The target is a VOC family protein from Actinomycetota.

Target sequence: MIGTWHGLIINCPKPQQLAPFYAELLDYVTVQDEPDWVVIGKSPDQPGIAFQLDENFVPPTWPELSVPTHLHIDIRIADLDAALAEVERLGGKLRQKSVADFWVCSDPEGLPFCLVKF

Starting nanobody (VHH) binder, numbered sequentially along the chain: QVQLVESGGGLVQAGGSLRLSCAVSGRDISDFYAGWFRQAPGKEREFVATIKWSKGTTLYADSVKGRFTISRDTAKNMVFLQMNSLKIEDTALYYCAVNERKRLLVIGSADSYDYWGQGTQVTVSS

Modelled complex:
């Protein structure tokens, strides 16, 4: 063991615009808010999700993988239809209804993430 | 270089109030977070509150929200912690701390703060 989990950093073109999308979905609060660095989390002293300005950001493609995504977030939810409705209200999109219990979505910048039923 | 001196601690009855002060001296720091941590006997040092020096944005631990208020005076280089509705479990050694590192994920972790005061004791009696 060399250390402990510190959090996740998402590179994006507009941290202050993207972070609220995930904060609403996860019921997280904003704990840092700068034009090039936004952090959301349950509390200031716990690991959270950071949004870091990347001026060279290129939106990933999906399901065509010419610009692949190597990492994504899974969000555990109770009701897929209700969760999707909220995703779409906030500017996300459904990309694929996979088998059974999860659906692939994209956030407003095109980053994929999954809704995963309990 | 950066020196932090706390004051204002003492003995107070439950339900009472105290105001802690922290004088920040040494080098000029263009921007930083200034915060308060506390340590009760036999426990880990825990986050209380922090303030972004430039913007005045504040963050609090859940255990103190609505009871404690952090503030700063940029002209006097002072950080304050107004503690109201004190409880016996608020008894601790209270430390002032400064963080000037950029791009940290966890601003409420003691490991994120580079400079520390000596602490001021707060004792809440029943």
């Amino acid at each position: 063991m060399i250390g402990t989990w510190h959090g996740l950093i998402i590179n994006c073109p507009k941290p202050q615009q993207l972070a609220p999308f995930y904060a609403e979905l996860l019921d997280y609060v904003t704990v840092q808010d700068e034009p090039d660095w936004v952090v959301i989390g349950k509390s200031p002293d716990q690991p959270g999700i950071a949004f870091q300005l990347d001026e060279n950001f290129v939106p990933p493609t999906w399901p065509e993988l010419s610009v692949p995504t190597h990492l994504h977030i899974d969000i555990r939810i109770a009701d897929l239809d209700a969760a999707l409705a909220e995703v779409e209200r906030l500017g996300g999109k459904l990309r694929q209804k996979s088998v059974a219990d999860f659906w692939v979505c994209s956030d407003p910048e095109g980053l994929p993430f999954c809704l995963v039923k309990f | 270089q950066v020196q932090l001196v706390e004051s204002g601690g003492g003995l107070v009855q439950a339900g009472g109030s105290l105001r802690l002060s922290c004088a920040v001296s040494g080098r000029d720091i263009s921007d930083f977070y200034a915060g308060w941590f506390r340590q009760a006997p036999g426990k880990e040092r825990e986050f209380v509150a922090t303030i972004k020096w430039s913007k005045g944005t504040t963050l609090y631990a859940d255990s103190v929200k609505g009871r404690f208020t952090i503030s700063r005076d940029t002209a006097k280089n002072m950080v304050f912690l107004q503690m109201n509705s004190l409880k016996i479990e608020d008894t601790a050694l209270y430390y002032c701390a400064v963080n000037e590192r950029k791009r940290l994920l966890v601003i409420g972790s003691a490991d994120s703060y580079d400079y520390w005061g000596q602490g001021t004791q707060v004792t809440v009696s029943s």

The structures and binding effects described here may be plausible, but all of them were computed and none was measured.

The first trial made the substitutions K52R/L105Q in the binder, and predicted affinity fell sharply. In the starting design, Lys52 in CDR2 formed a salt bridge with the target's Glu34, while Leu105 in CDR3 rested against the target's His6, Gly7, Ile9, Trp37 and Ala50. The variant could not be placed on the target with confidence. Arginine preserves the positive charge, whereas glutamine brings a polar amide to a largely nonpolar patch, so L105Q was the likelier cause, although the two were not tested separately. The starting design remained the current lead.

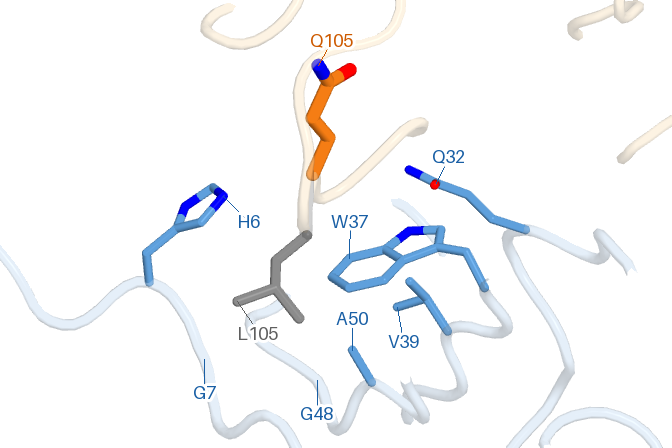
The L105Q substitution near target residues His6, Gly7, Trp37 and Ala50, with the old side chain in gray, the new one in orange and the target's residues in blue. Throughout, dashed lines are the polar contacts of just the one model drawn; the text goes by what most predictions agree on, which may be fewer bonds.

The second trial, L59F/I107V, came out far behind the current lead in the prediction. Leu59 in CDR2 had lain against the target's Val31 and Pro44, and Ile107 in CDR3 had only grazed Val31, Gln32 and Pro44. No reliable binding arrangement emerged for the variant. Both substitutions kept a hydrophobic side chain, which suggested a problem of shape: a rigid aromatic ring may not fit where leucine did, or the shorter valine may have left a gap.

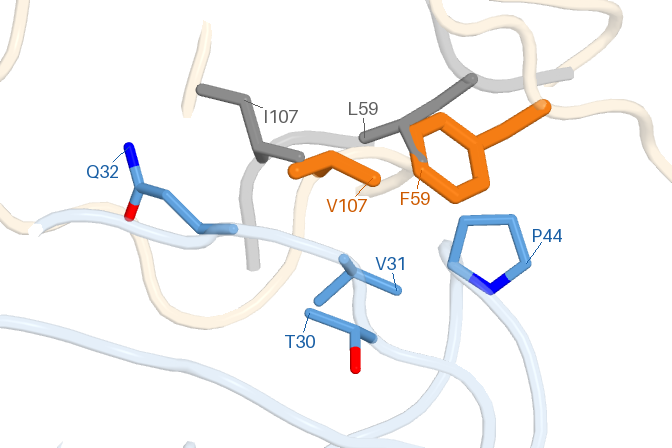
The L59F/I107V substitutions beside target residues Val31, Gln32 and Pro44.

In the third trial, L59F/V106G was predicted to be very harmful. Val106 in CDR3 had been in contact with the target's His6, Asp45 and Gln46, and the variant had no convincing position on the target. Glycine removes that side chain and makes a loop more flexible, which could raise the cost of binding. However, Phe59 had also been present in the previous loss and might have accounted for both.

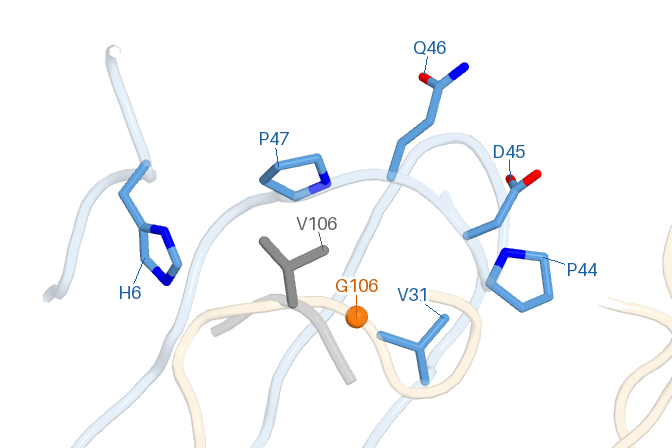
The V106G substitution near target residues His6, Asp45 and Gln46.

The fourth trial made V106T alone, which was predicted to be harmless but no improvement. Threonine has nearly the shape of valine, with a hydroxyl in place of a methyl group, and it stayed against the target's His6 and Asp45 while losing Gln46. Nearby, the binder's Ser109 came to touch Asp45, its Arg103 lost a hydrogen bond to Gln52, and its Leu105 drew away from Ile9. This fairly polar part of the target apparently accepted a small branched side chain of either polarity. The current lead kept Val106.

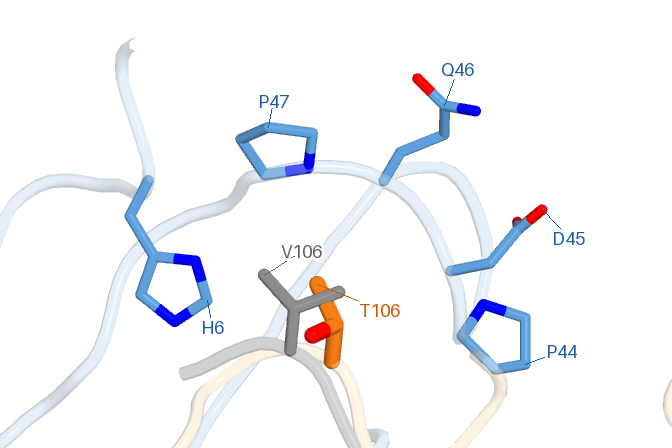
The V106T substitution beside target residues His6, Asp45 and Gln46.

With K55R/G108F, the fifth trial, predicted affinity dropped steeply. Lys55 in CDR2 had formed a salt bridge with the target's Glu34, and Gly108 in CDR3 had been hydrogen bonded, backbone to backbone, to the target's Pro44. The variant's placement was too uncertain to read new contacts from. Arginine could in principle still pair with glutamate, but a phenyl ring added where two backbones meet seemed harder to accommodate.

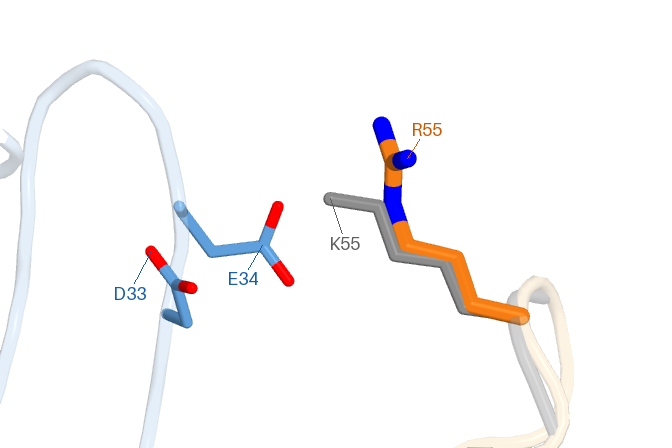
The K55R substitution near target residues Asp33 and Glu34, with the variant laid onto the earlier design's pose.

The sixth trial tested G108R by itself, and it too came out far behind in the prediction, with no dependable model of the complex. Replacing this glycine was therefore sufficient for a large loss, even with a positive side chain that might have suited the target's nearby Asp45. Glycine permits close approach and backbone angles that other residues disfavor, and either property may have been needed for the hydrogen bond to Pro44.

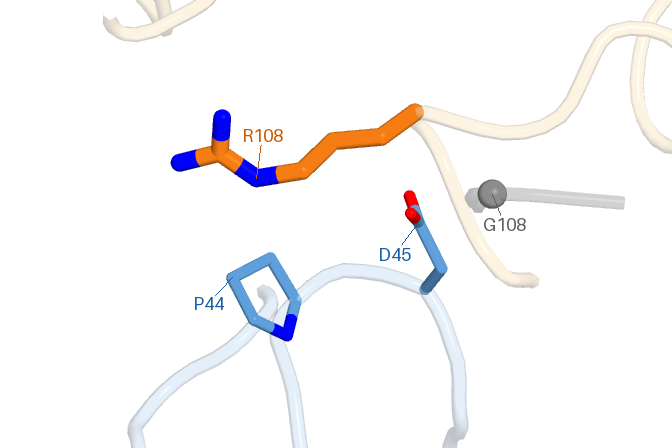
The G108R substitution next to target residues Pro44 and Asp45.

The seventh trial combined L59A/L105M and came out ahead in the prediction. Ala59 still touched the target's Pro44 but no longer reached Val31. Met105 kept leucine's contacts with the target's His6, Gly7, Ile9 and Ala50 and gave up the one with Trp37. Methionine is nonpolar but unbranched and flexible, so it may have settled more comfortably on this surface. The contacts alone did not explain the gain, nor could it be assigned to one substitution. Both were carried forward in the new current lead.

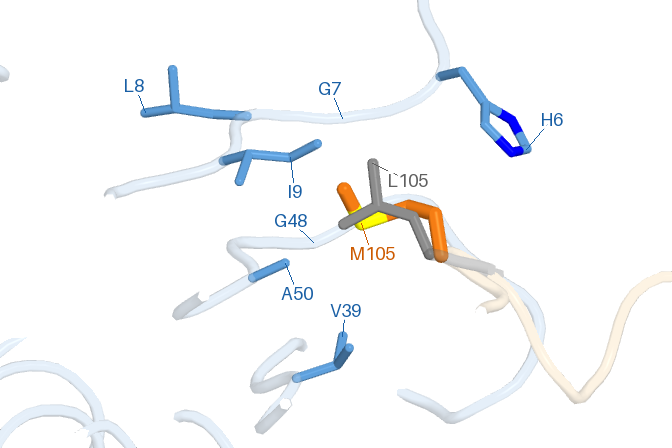
The L105M substitution among target residues His6, Gly7, Ile9 and Ala50.

In the eighth trial, K55R/G108D lowered predicted affinity greatly. In the current lead, Lys55 both leaned on the target's Glu34 and paired with its charge, and Gly108 retained its backbone bond to Pro44. The variant yielded no trustworthy complex. Aspartate would have put a negative charge near the target's Asp45, but since phenylalanine and arginine had also fared badly here, loss of glycine was the simpler explanation. K55R had appeared only alongside a substitution at 108, so its own effect remained unknown.

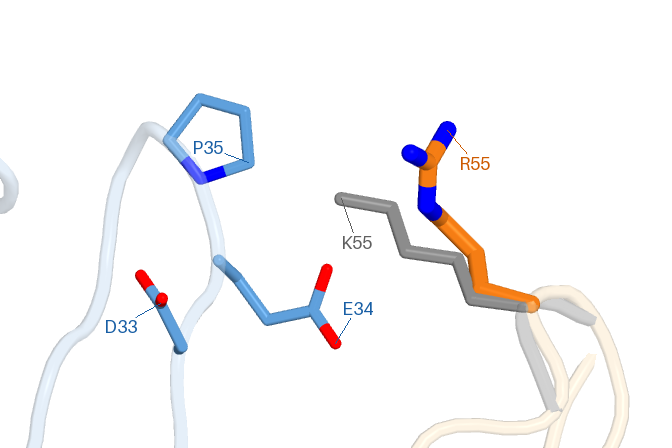
The K55R substitution near target residues Asp33, Glu34 and Pro35, with the variant superimposed on the earlier design's pose.

The ninth trial, V106I/G108F, was also predicted to be severely harmful. Val106 of the current lead sat against the target's His6, Asp45, Gln46 and Pro47, and Gly108 against the backbone of Pro44, but where the variant would sit was unclear. Isoleucine is only slightly larger than valine and might have crowded its neighbors. Replacement of Gly108 was again the probable cause, so little could be concluded about Ile106.

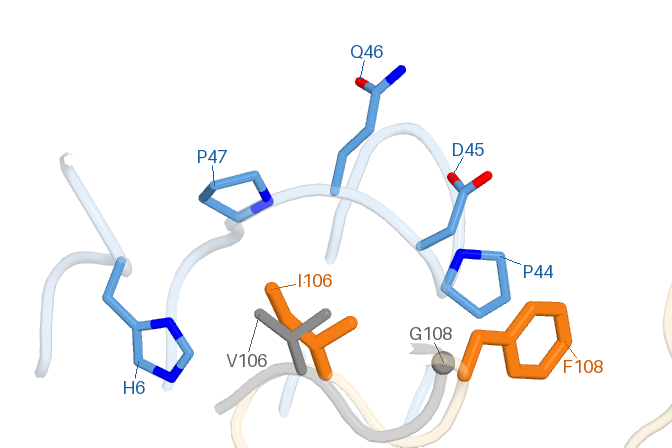
The V106I/G108F substitutions beside target residues His6, Pro44, Asp45, Gln46 and Pro47.

The tenth trial made the single substitution R103K, and predicted affinity rose. Arg103 in CDR3 had formed a salt bridge with the target's Asp36, lain against Trp37 and hydrogen bonded to Gln52. Lys103 kept only the contact with Trp37, so the contacts did not account for the improvement. Lysine retains a positive charge and a long aliphatic stem suited to an aromatic surface, and its smaller tip may have been easier to fit. This variant became the current lead.

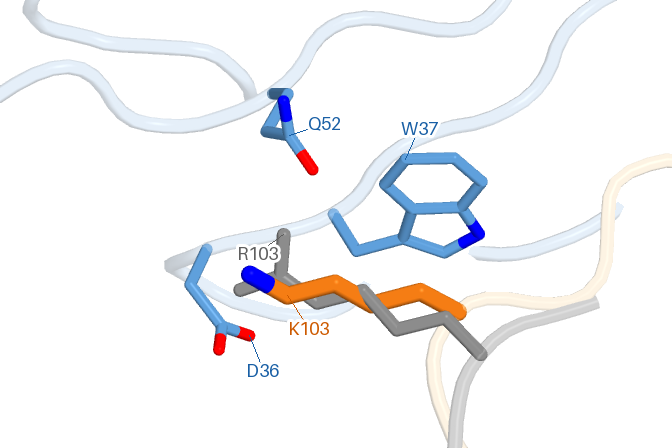
The R103K substitution near target residues Asp36, Trp37 and Gln52.

In the eleventh trial, T58A/A59L was predicted to be helpful. Position 58 in CDR2 made no lasting contact with the target as either threonine or alanine. The restored Leu59 reached the target's Val31 again as well as Pro44, covering more nonpolar surface than alanine had. Elsewhere in the loop, Lys52 regained its salt bridge with the target's Glu34, and Lys55 exchanged its packing against Glu34 for a hydrogen bond to the backbone of Asp33. CDR2 thus seemed better seated, though an indirect contribution from Ala58 could not be excluded. Both substitutions entered the current lead.

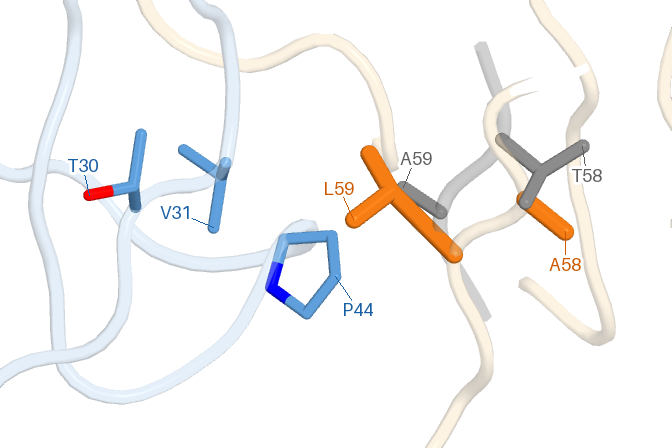
The T58A/A59L substitutions near target residues Thr30, Val31 and Pro44.

The twelfth trial, K52G/I107M, finished well behind the current lead in the prediction, by a large margin. Gly52 could not form lysine's salt bridge and scarcely met the target's Glu34. Whereas Ile107 had rested on the target's Gln32, Met107 lay against Pro44 and made a backbone hydrogen bond to it. The whole binder shifted: its Tyr33 moved onto Gln32 and Glu34 and its Trp53 onto Glu34, while its framework residue Phe47 left Pro44 and Asp45, and its Lys55 lost the bond to Asp33. The new contacts apparently did not make up for the old, although either substitution could have driven the shift.

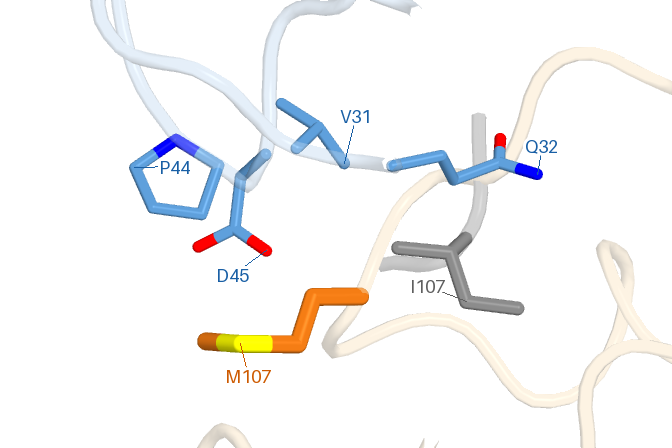
The I107M substitution near target residues Val31, Gln32, Pro44 and Asp45.

M105S, the thirteenth trial, caused a large fall in predicted affinity. Met105 of the current lead spread across the target's His6, Gly7, Leu8, Gly48 and Ala50, while Ser105 reached only His6, touching it and forming a backbone hydrogen bond. The binder's Val106 also gained a backbone bond to His6 and its Lys103 a salt bridge with Asp36, but its Leu104 lost a backbone bond to Trp37. The added polar contacts seemed a poor exchange for a nonpolar side chain covering this patch, in keeping with the earlier loss involving glutamine.

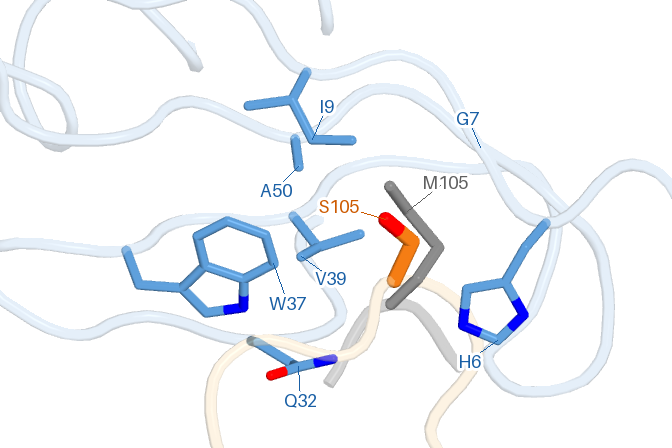
The M105S substitution near target residues His6, Gly7, Ile9, Trp37 and Ala50.

The fourteenth trial introduced K103V, which was predicted to be strongly harmful. Valine still touched the target's Trp37, as lysine had. The binder's Met105 traded Gly48 for Ile9, and its Asp31 came close to the target's Glu34, bringing like charges together. Contact with Trp37 was evidently not enough. Lysine and arginine are both long and positive, which may suit a surface bearing Asp36 and Glu34 even without a steady salt bridge, and the short, branched valine offered neither property.

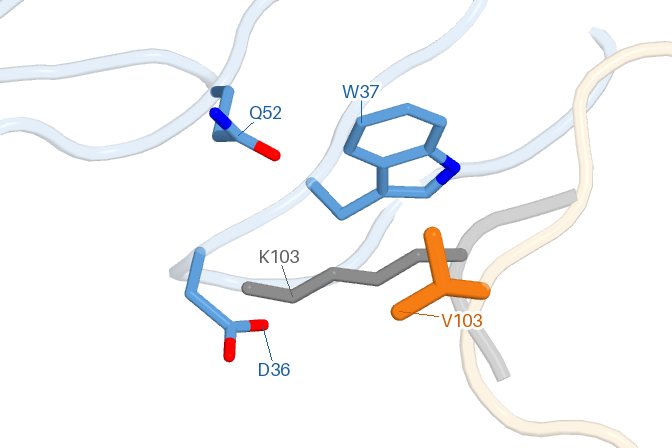
The K103V substitution beside target residues Asp36, Trp37 and Gln52.

In the fifteenth trial, K103T/V106P came out far behind in the prediction. The variant could not be reliably positioned, leaving no sign of what replaced the contacts of Lys103 with the target's Trp37, or of Val106 with His6, Asp45, Gln46 and Pro47. Threonine, like valine, is short and uncharged, while proline restricts the backbone and could have distorted CDR3. Either might have been enough, and neither was kept.

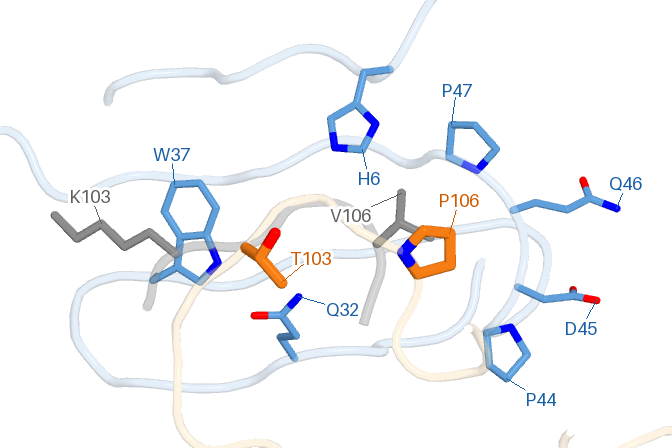
The K103T/V106P substitutions near target residues His6, Trp37, Asp45, Gln46 and Pro47.

The best design overall was the one from the eleventh trial, which differed from the start by T58A/R103K/L105M. It came out far ahead of the starting design in the prediction, and its modelled interface was moderately confident.

Its sequence: QVQLVESGGGLVQAGGSLRLSCAVSGRDISDFYAGWFRQAPGKEREFVATIKWSKGTALYADSVKGRFTISRDTAKNMVFLQMNSLKIEDTALYYCAVNERKKLMVIGSADSYDYWGQGTQVTVSS

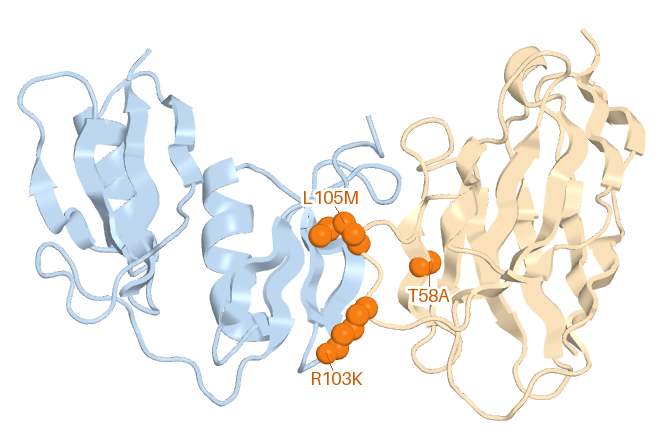
The whole final complex, with the target in pale blue, the binder in pale orange and the side chains that differ from the start as orange spheres.

For this target, the predictions favored an interface carried mainly by binder residues 103 to 108 of CDR3. They preferred a long, positive side chain at 103 against the target's Trp37, with lysine ahead of arginine, and a sizeable nonpolar one at 105, methionine in the best design, over His6, Gly7, Leu8, Gly48 and Ala50. Position 106 accepted valine or threonine beside the target's His6 and Asp45, and Ile107 rested on Gln32. Backbone hydrogen bonds tied the binder's Leu104 to Gln32 and Trp37, and its Gly108 to Pro44. Outside CDR3, the favored arrangement had the binder's Lys52 and Lys55 paired with Glu34, Leu59 on Val31 and Pro44, and Phe47 on Pro44 and Asp45.

The clearest changes to avoid, according to the predictions, were replacing Gly108, putting a small polar residue at 105 and putting a short, uncharged one at 103. Phenylalanine at 59, glycine at 52, and glycine or proline at 106 were also suspect, though they were tested only in pairs. Extra hydrogen bonds or salt bridges did not in themselves raise predicted affinity, and seemed to matter less than side chains that fitted the surface while leaving the loop backbone in place.